The target was a phage head-tail connector protein from Bacillaceae.

Target sequence: MMSMSLEELKLRLKMAKDDTSQDEYLTLTLEDVLDYIKVDCNQEFEEGLPSAVKMAAAKIIRSLQENSNVASQSLGDMSKSFFEGATMKEAKNLYRPFVKPKGRFL

Starting minibinder, 78 residues: SEELEEDAALLRRLQQQHRQQMQQQQQRIQAVLDAGGDDAEERAERLREERRFTRLIFRQEIRRTQMIMRRRAAALQQ

Binding was never measured; all structures and outcomes here are computed predictions.

The first swap in the binder, Glu50Met, left the predicted stability of the complex about unchanged. Glu50, on the binder's second helix, lay against target Phe83 and near the like charge of target Glu84. Methionine kept the ring contact and removed the charge pairing, which suggested that any repulsion there cost little. The starting design remained the current lead.

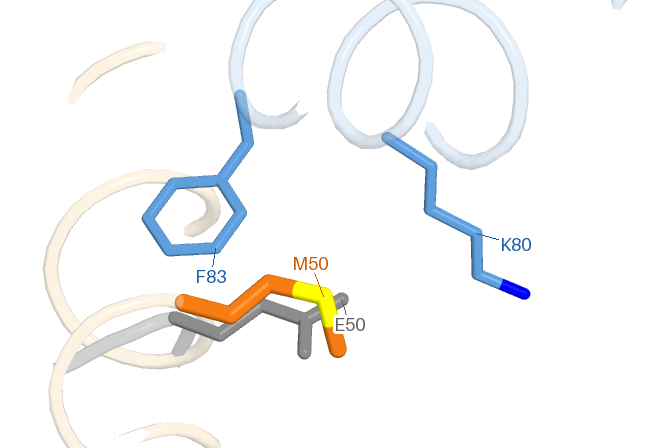
Glu50Met beside target Lys80 and Phe83, with the old side chain gray, the new one orange and target residues blue. These views use one predicted model apiece and draw its polar contacts as dashes; the text goes by what most predictions agree on, which may be fewer bonds.

The next design carried Arg13Met, and the predicted outcome for binding was no real change. Neither side chain made a lasting target contact from this site on the first helix. Elsewhere, binder Gln60 left target Tyr25 and formed a hydrogen bond with target Asp32, to no evident benefit. The swap was not kept.

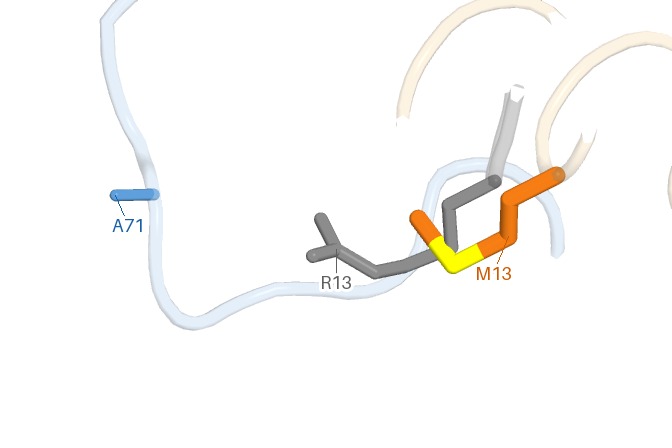
Arg13Met, shown with target Ala71.

The binder bearing Phe58Trp was predicted to engage the target about as tightly as the current lead. On the second helix, both rings rested against target Leu75, so the larger indole found no new partner. Binder Thr54 settled against target Ser79, but phenylalanine stayed.

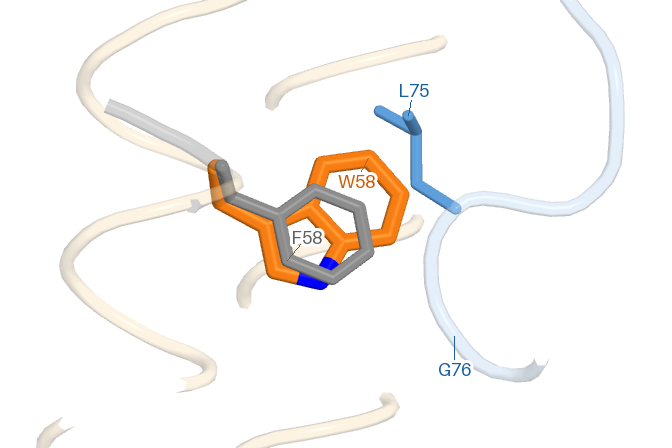
Phe58Trp with target Leu75 and Gly76.

Under Arg52Ile, predicted affinity went down. Binder Arg52 did two jobs on the second helix: it lay against target Tyr36 and Val39, and its charged tip formed a salt bridge with target Asp40. Isoleucine did only the first. Binder Glu49 also lost its bridge to target Lys92, and binder Leu56 came away from target Tyr36. Hydrophobic contact alone seemed insufficient here, and arginine was retained.

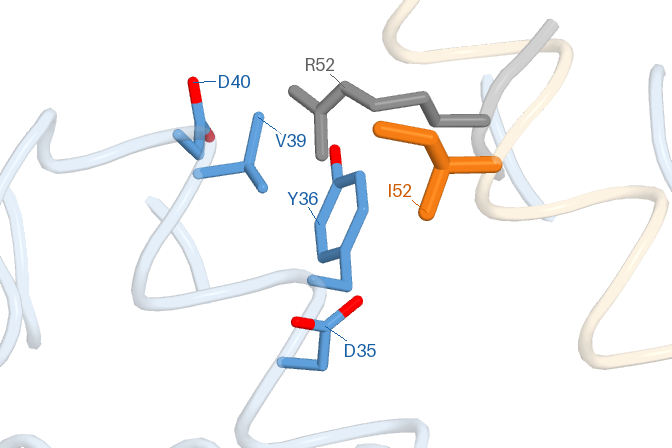
Arg52Ile among target Asp35, Tyr36, Val39 and Asp40.

Had Phe58Met been adopted, the target would have been held about equally tightly, according to the prediction. The flexible methionine reached target Leu75 as the ring had, and binder Glu61 gained a contact with target Met78. An aromatic ring was apparently not essential, but the current lead stood.

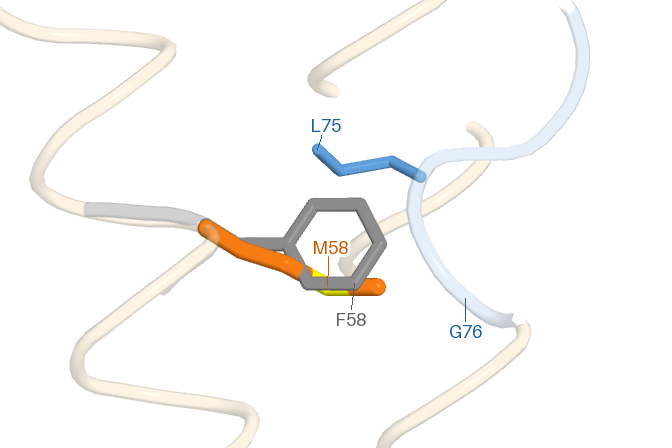
Phe58Met near target Leu75 and Gly76.

Phe58Val was flagged in the prediction as probably looser than the current lead. The short, branched valine lost steady contact with target Leu75, and the binder shifted. Its Glu49 and Glu50 left target Phe83, and the bridge to target Lys92 broke. New contacts with target Asn67 and the backbone of Leu64 apparently did not compensate. Valine may have lacked the necessary reach, and it was dropped.

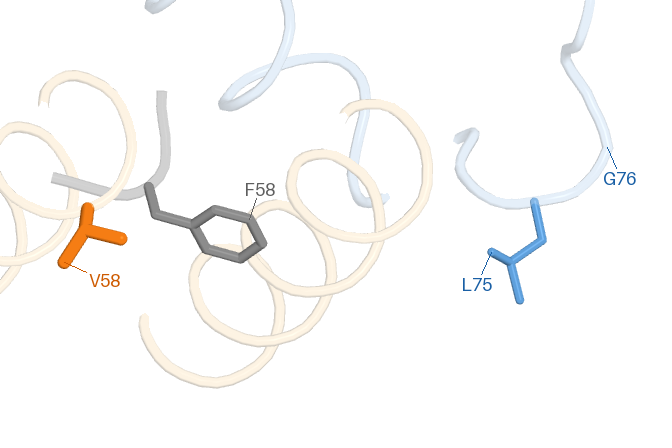
Phe58Val, shown with target Leu75 and Gly76.

Phe58Tyr left the modelled complex about as stable as before. Tyrosine preserved the contact with target Leu75, and its hydroxyl allowed a hydrogen bond to the backbone of target Gly76. Such a bond replaces bonds to water, which may explain why it brought no clear gain. The swap was set aside.

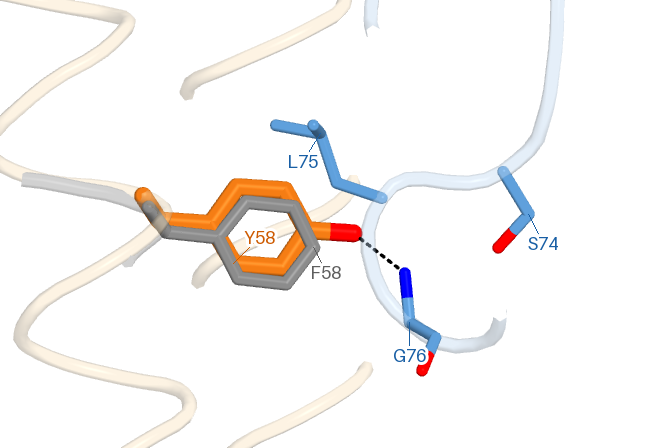
Phe58Tyr alongside target Ser74, Leu75 and Gly76.

The binder next received Glu49Arg, and the predicted outcome was an improvement in binding. Glu49, on the second helix, had bridged to target Lys92 but sat close to the negative charge of target Asp40. Arginine gave up that bridge and paired with Asp40 instead, while keeping contact with target Phe83. A backbone hydrogen bond to target Tyr36 also appeared, and binder Thr54 settled against target Ser79. Turning repulsion into attraction was the likely source of the gain. This design became the current lead.

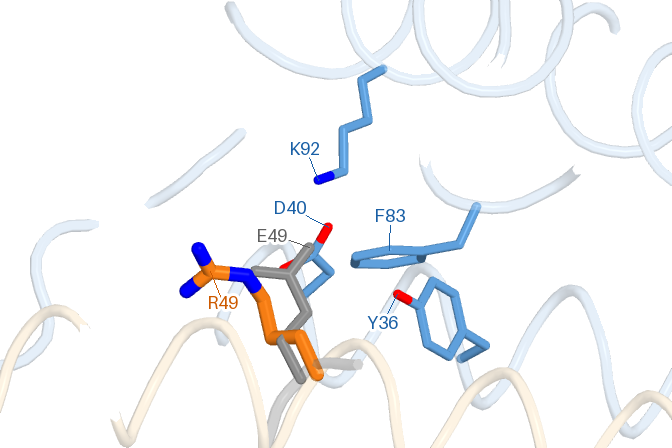
Glu49Arg with target Tyr36, Asp40, Phe83 and Lys92.

With Arg46Tyr added, the binder was predicted to engage the target more tightly than the current lead. Arg46, about one helical turn before binder Arg49, had only grazed target Phe83 and Glu84. Tyrosine made a steady contact with Phe83, probably because a broad ring suited that aromatic surface better than a mobile, charged chain. It was carried forward together with Glu49Arg.

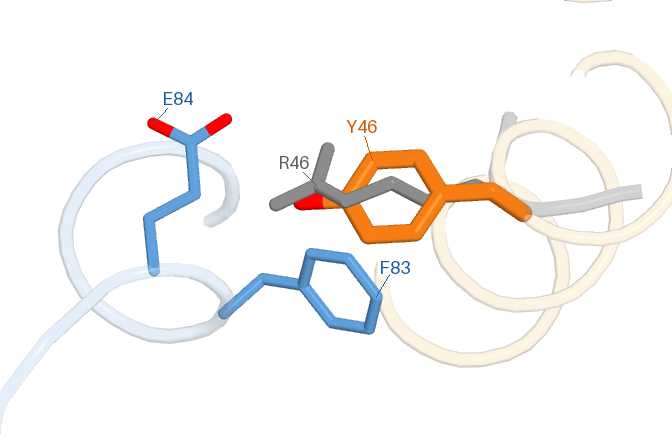
Arg46Tyr beside target Phe83 and Glu84.

Under Phe58Tyr, now tried on this new background, predicted affinity held steady. Phenylalanine lay against target Leu75 and Gly76, while tyrosine again touched the leucine and hydrogen-bonded to the glycine backbone. As before, the extra bond offered no clear advantage, and the swap was not kept.

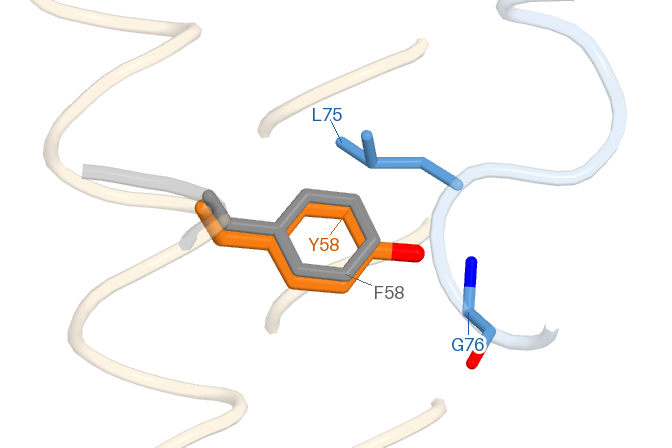
Phe58Tyr with target Leu75 and Gly76.

Had Arg59Phe been adopted, the predicted hold on the target would have been far weaker. Arg59, on the binder's second helix, formed a salt bridge with target Asp32. Phenylalanine had no charge to offer that carboxylate and scarcely reached it. The binder shifted, and its Arg49 lost the backbone hydrogen bond to target Tyr36, suggesting that the bridge helped to position the whole helix. Arginine stayed.

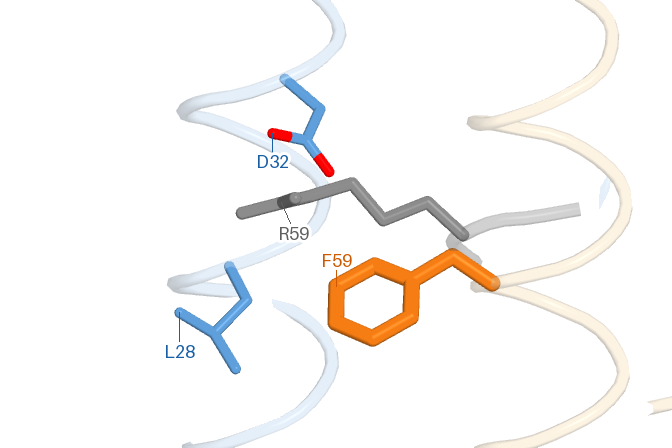
Arg59Phe near target Leu28 and Asp32.

Gln60Ala came out of the prediction as probably tighter than the current lead. On the second helix, glutamine had hydrogen-bonded to target Tyr25 and rested against both it and target Leu64. Alanine only brushed these residues and target Thr29. However, binder Arg63 now lay against Tyr25 and hydrogen-bonded to Thr29, and binder Arg71 settled against target Ser21. The smaller side chain plausibly let its neighbors fit better, so giving up contacts at one site could help the whole. The swap joined the current lead.

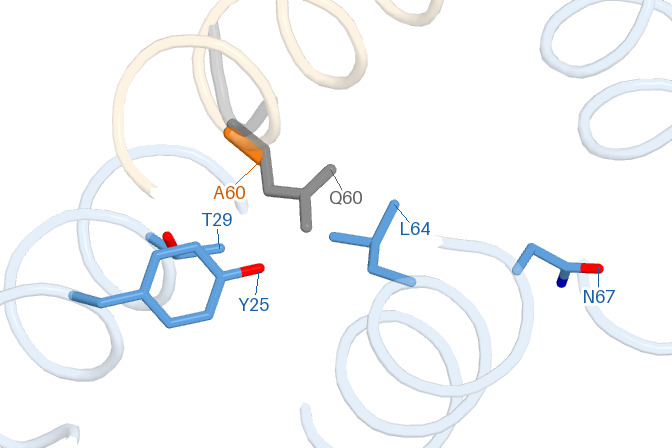
Gln60Ala among target Tyr25, Thr29, Leu64 and Asn67.

Phe58Leu greatly destabilized the predicted complex and was discarded. Phenylalanine had covered target Leu75 and Gly76, but with leucine the binder could not be placed reliably, so no new contacts could be read. Given the earlier results with methionine and valine, reach and shape may have mattered more than hydrophobicity, although the size of this loss remained unexplained.

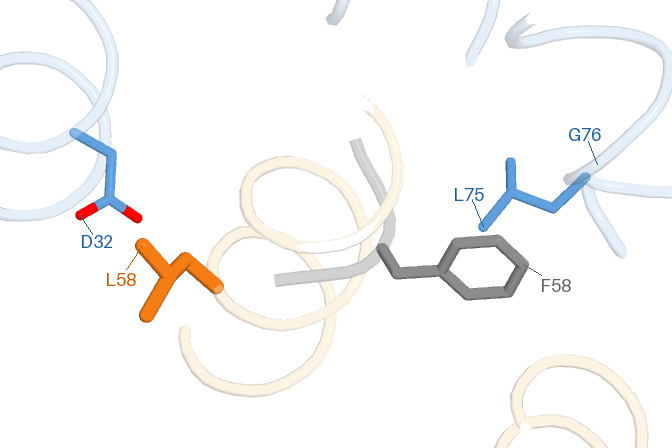
Phe58Leu laid onto the earlier design's pose, with target Asp32, Leu75 and Gly76.

Another design introduced Glu50Lys, and the outcome was a steep decline in predicted binding. Glutamate had sat by target Phe83 and Glu84, where a positive charge might have been expected to form a salt bridge. Instead the binder docked differently, with lysine against target Ser68 and hydrogen-bonded to the backbone of target Asn67. These contacts did not explain why the original arrangement was lost, especially as methionine had been tolerated. Glutamate was kept.

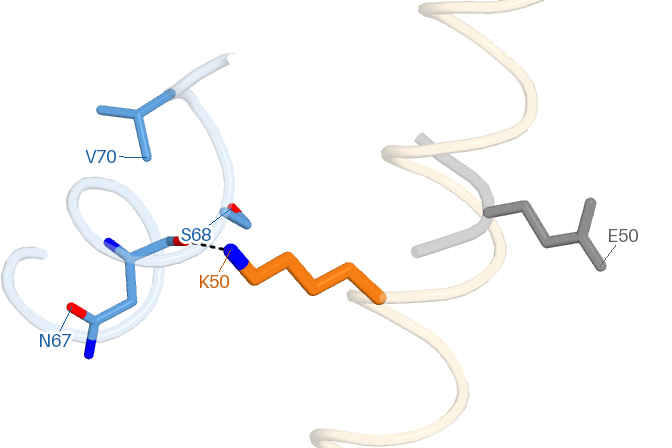
Glu50Lys with target Asn67, Ser68 and Val70, the old binder laid onto the new pose.

The binder bearing Gln17Glu was expected to engage the target about as tightly as the current lead. On the first helix, glutamine had skimmed target Leu75, whereas glutamate rested against it. Binder Arg13 also reached Leu75, and binder Gln21 bonded to the backbone of target Gly76. Meanwhile binder Ile57 traded target Leu75 and Ser79 for Met78. Gains and losses seemed to cancel, and the swap was left out.

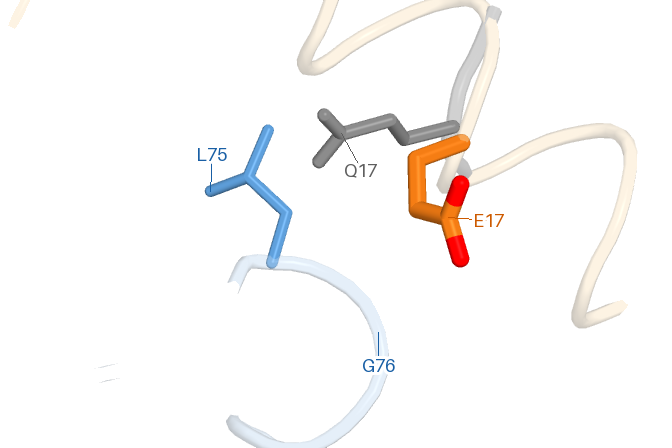
Gln17Glu beside target Leu75 and Gly76.

Under Phe53Val, computed affinity stayed about level. Phe53, on the binder's second helix, sat among target Tyr36, Phe82, Phe83 and Met88. Valine lost the methionine but still touched the aromatic residues, which may have been enough. Binder Arg49 lost its backbone hydrogen bond and binder Leu56 its contact with target Asp32, without evident net cost. The current lead was unchanged.

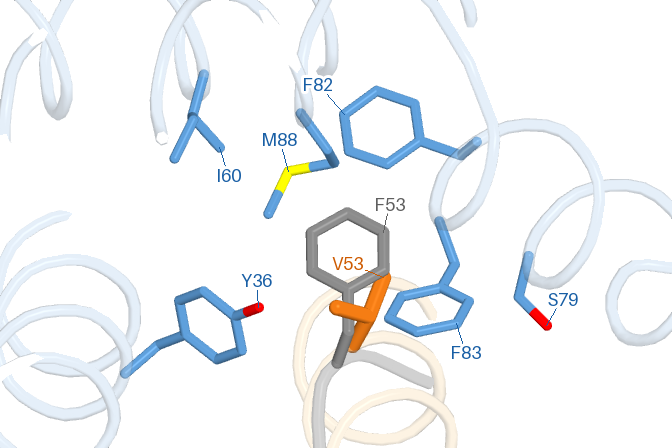
Phe53Val among target Tyr36, Ile60, Ser79, Phe82, Phe83 and Met88.

Had Ala60Thr been adopted, the modelled hold on the target would have been much the same. Threonine made fuller contact with target Tyr25 and Leu64 than alanine did, and it appeared compact enough to leave binder Arg63 undisturbed. With no clear gain, alanine remained.

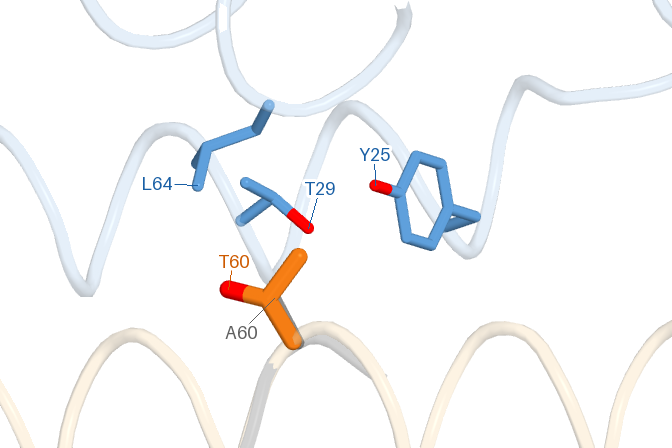
Ala60Thr with target Tyr25, Thr29 and Leu64.

Leu10Val was flagged as probably indistinguishable from the current lead in predicted binding. Leucine reached from the first helix to target Val70, and the shorter valine made no lasting target contact. That hydrophobic touch therefore seemed to contribute little. The swap was not carried forward.

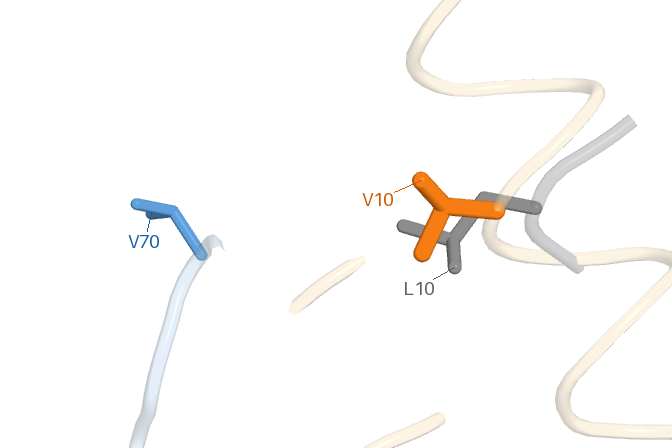
Leu10Val, shown with target Val70.

Ala60Arg destabilized the modelled complex. Where alanine had hardly met the target, arginine lay against target Tyr25 and Leu64, hydrogen-bonding to the former and to the backbone of the latter. Yet binder Arg63 lost its contacts with target Tyr25 and Thr29, and binder Ile57 exchanged target Phe82 for Met78. Like glutamine, this long side chain seemed to make its own contacts at a neighbor's expense. It was rejected.

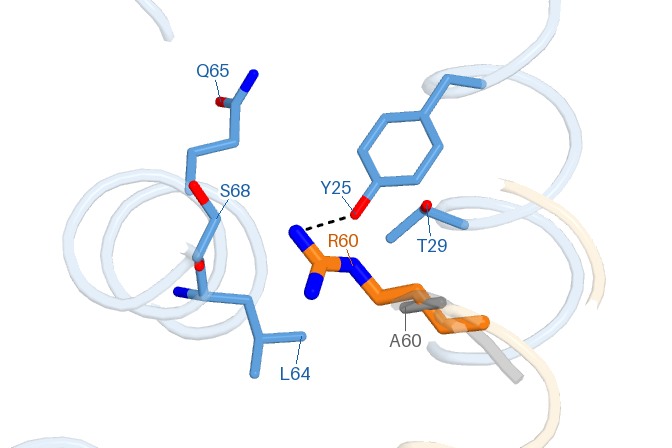
Ala60Arg among target Tyr25, Thr29, Leu64, Gln65 and Ser68.

The best design overall was Arg46Tyr/Glu49Arg/Gln60Ala. It was predicted to bind far better than the starting design, and its interface was modelled with confidence.

Final sequence: SEELEEDAALLRRLQQQHRQQMQQQQQRIQAVLDAGGDDAEERAEYLRRERRFTRLIFRAEIRRTQMIMRRRAAALQQ

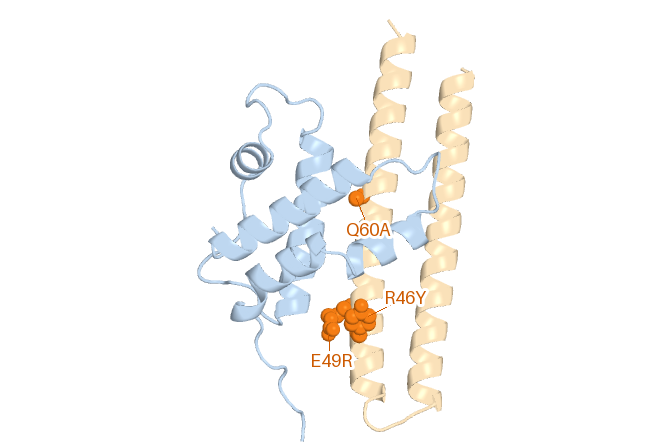
The final complex, with the target pale blue, the binder pale orange and the side chains of Arg46Tyr/Glu49Arg/Gln60Ala as orange spheres.

Taken together, the predictions favored a binder whose second helix carried the interface and met the target's aspartates with positive charge. Binder Arg49 and Arg52 paired with target Asp40, and binder Arg59 and Arg63 with target Asp32, although position 63 was never varied. Beside these bridges, the predictions favored tyrosine at binder position 46, against target Phe83. Binder position 53 accepted either phenylalanine or valine among the target's aromatic rings. Binder position 58 called for an aromatic side chain or methionine against target Leu75, while position 60 did best with something small, alanine or threonine, next to target Tyr25.

The predictions disfavored hydrophobic replacements for binder Arg52 and Arg59, a negative charge at position 49, lysine at 50, valine or leucine at 58, and long side chains at 60. The swaps tried on the first helix made little difference, and an added hydrogen bond was no guarantee of a predicted gain, least of all when it came at the cost of a neighbor's contacts.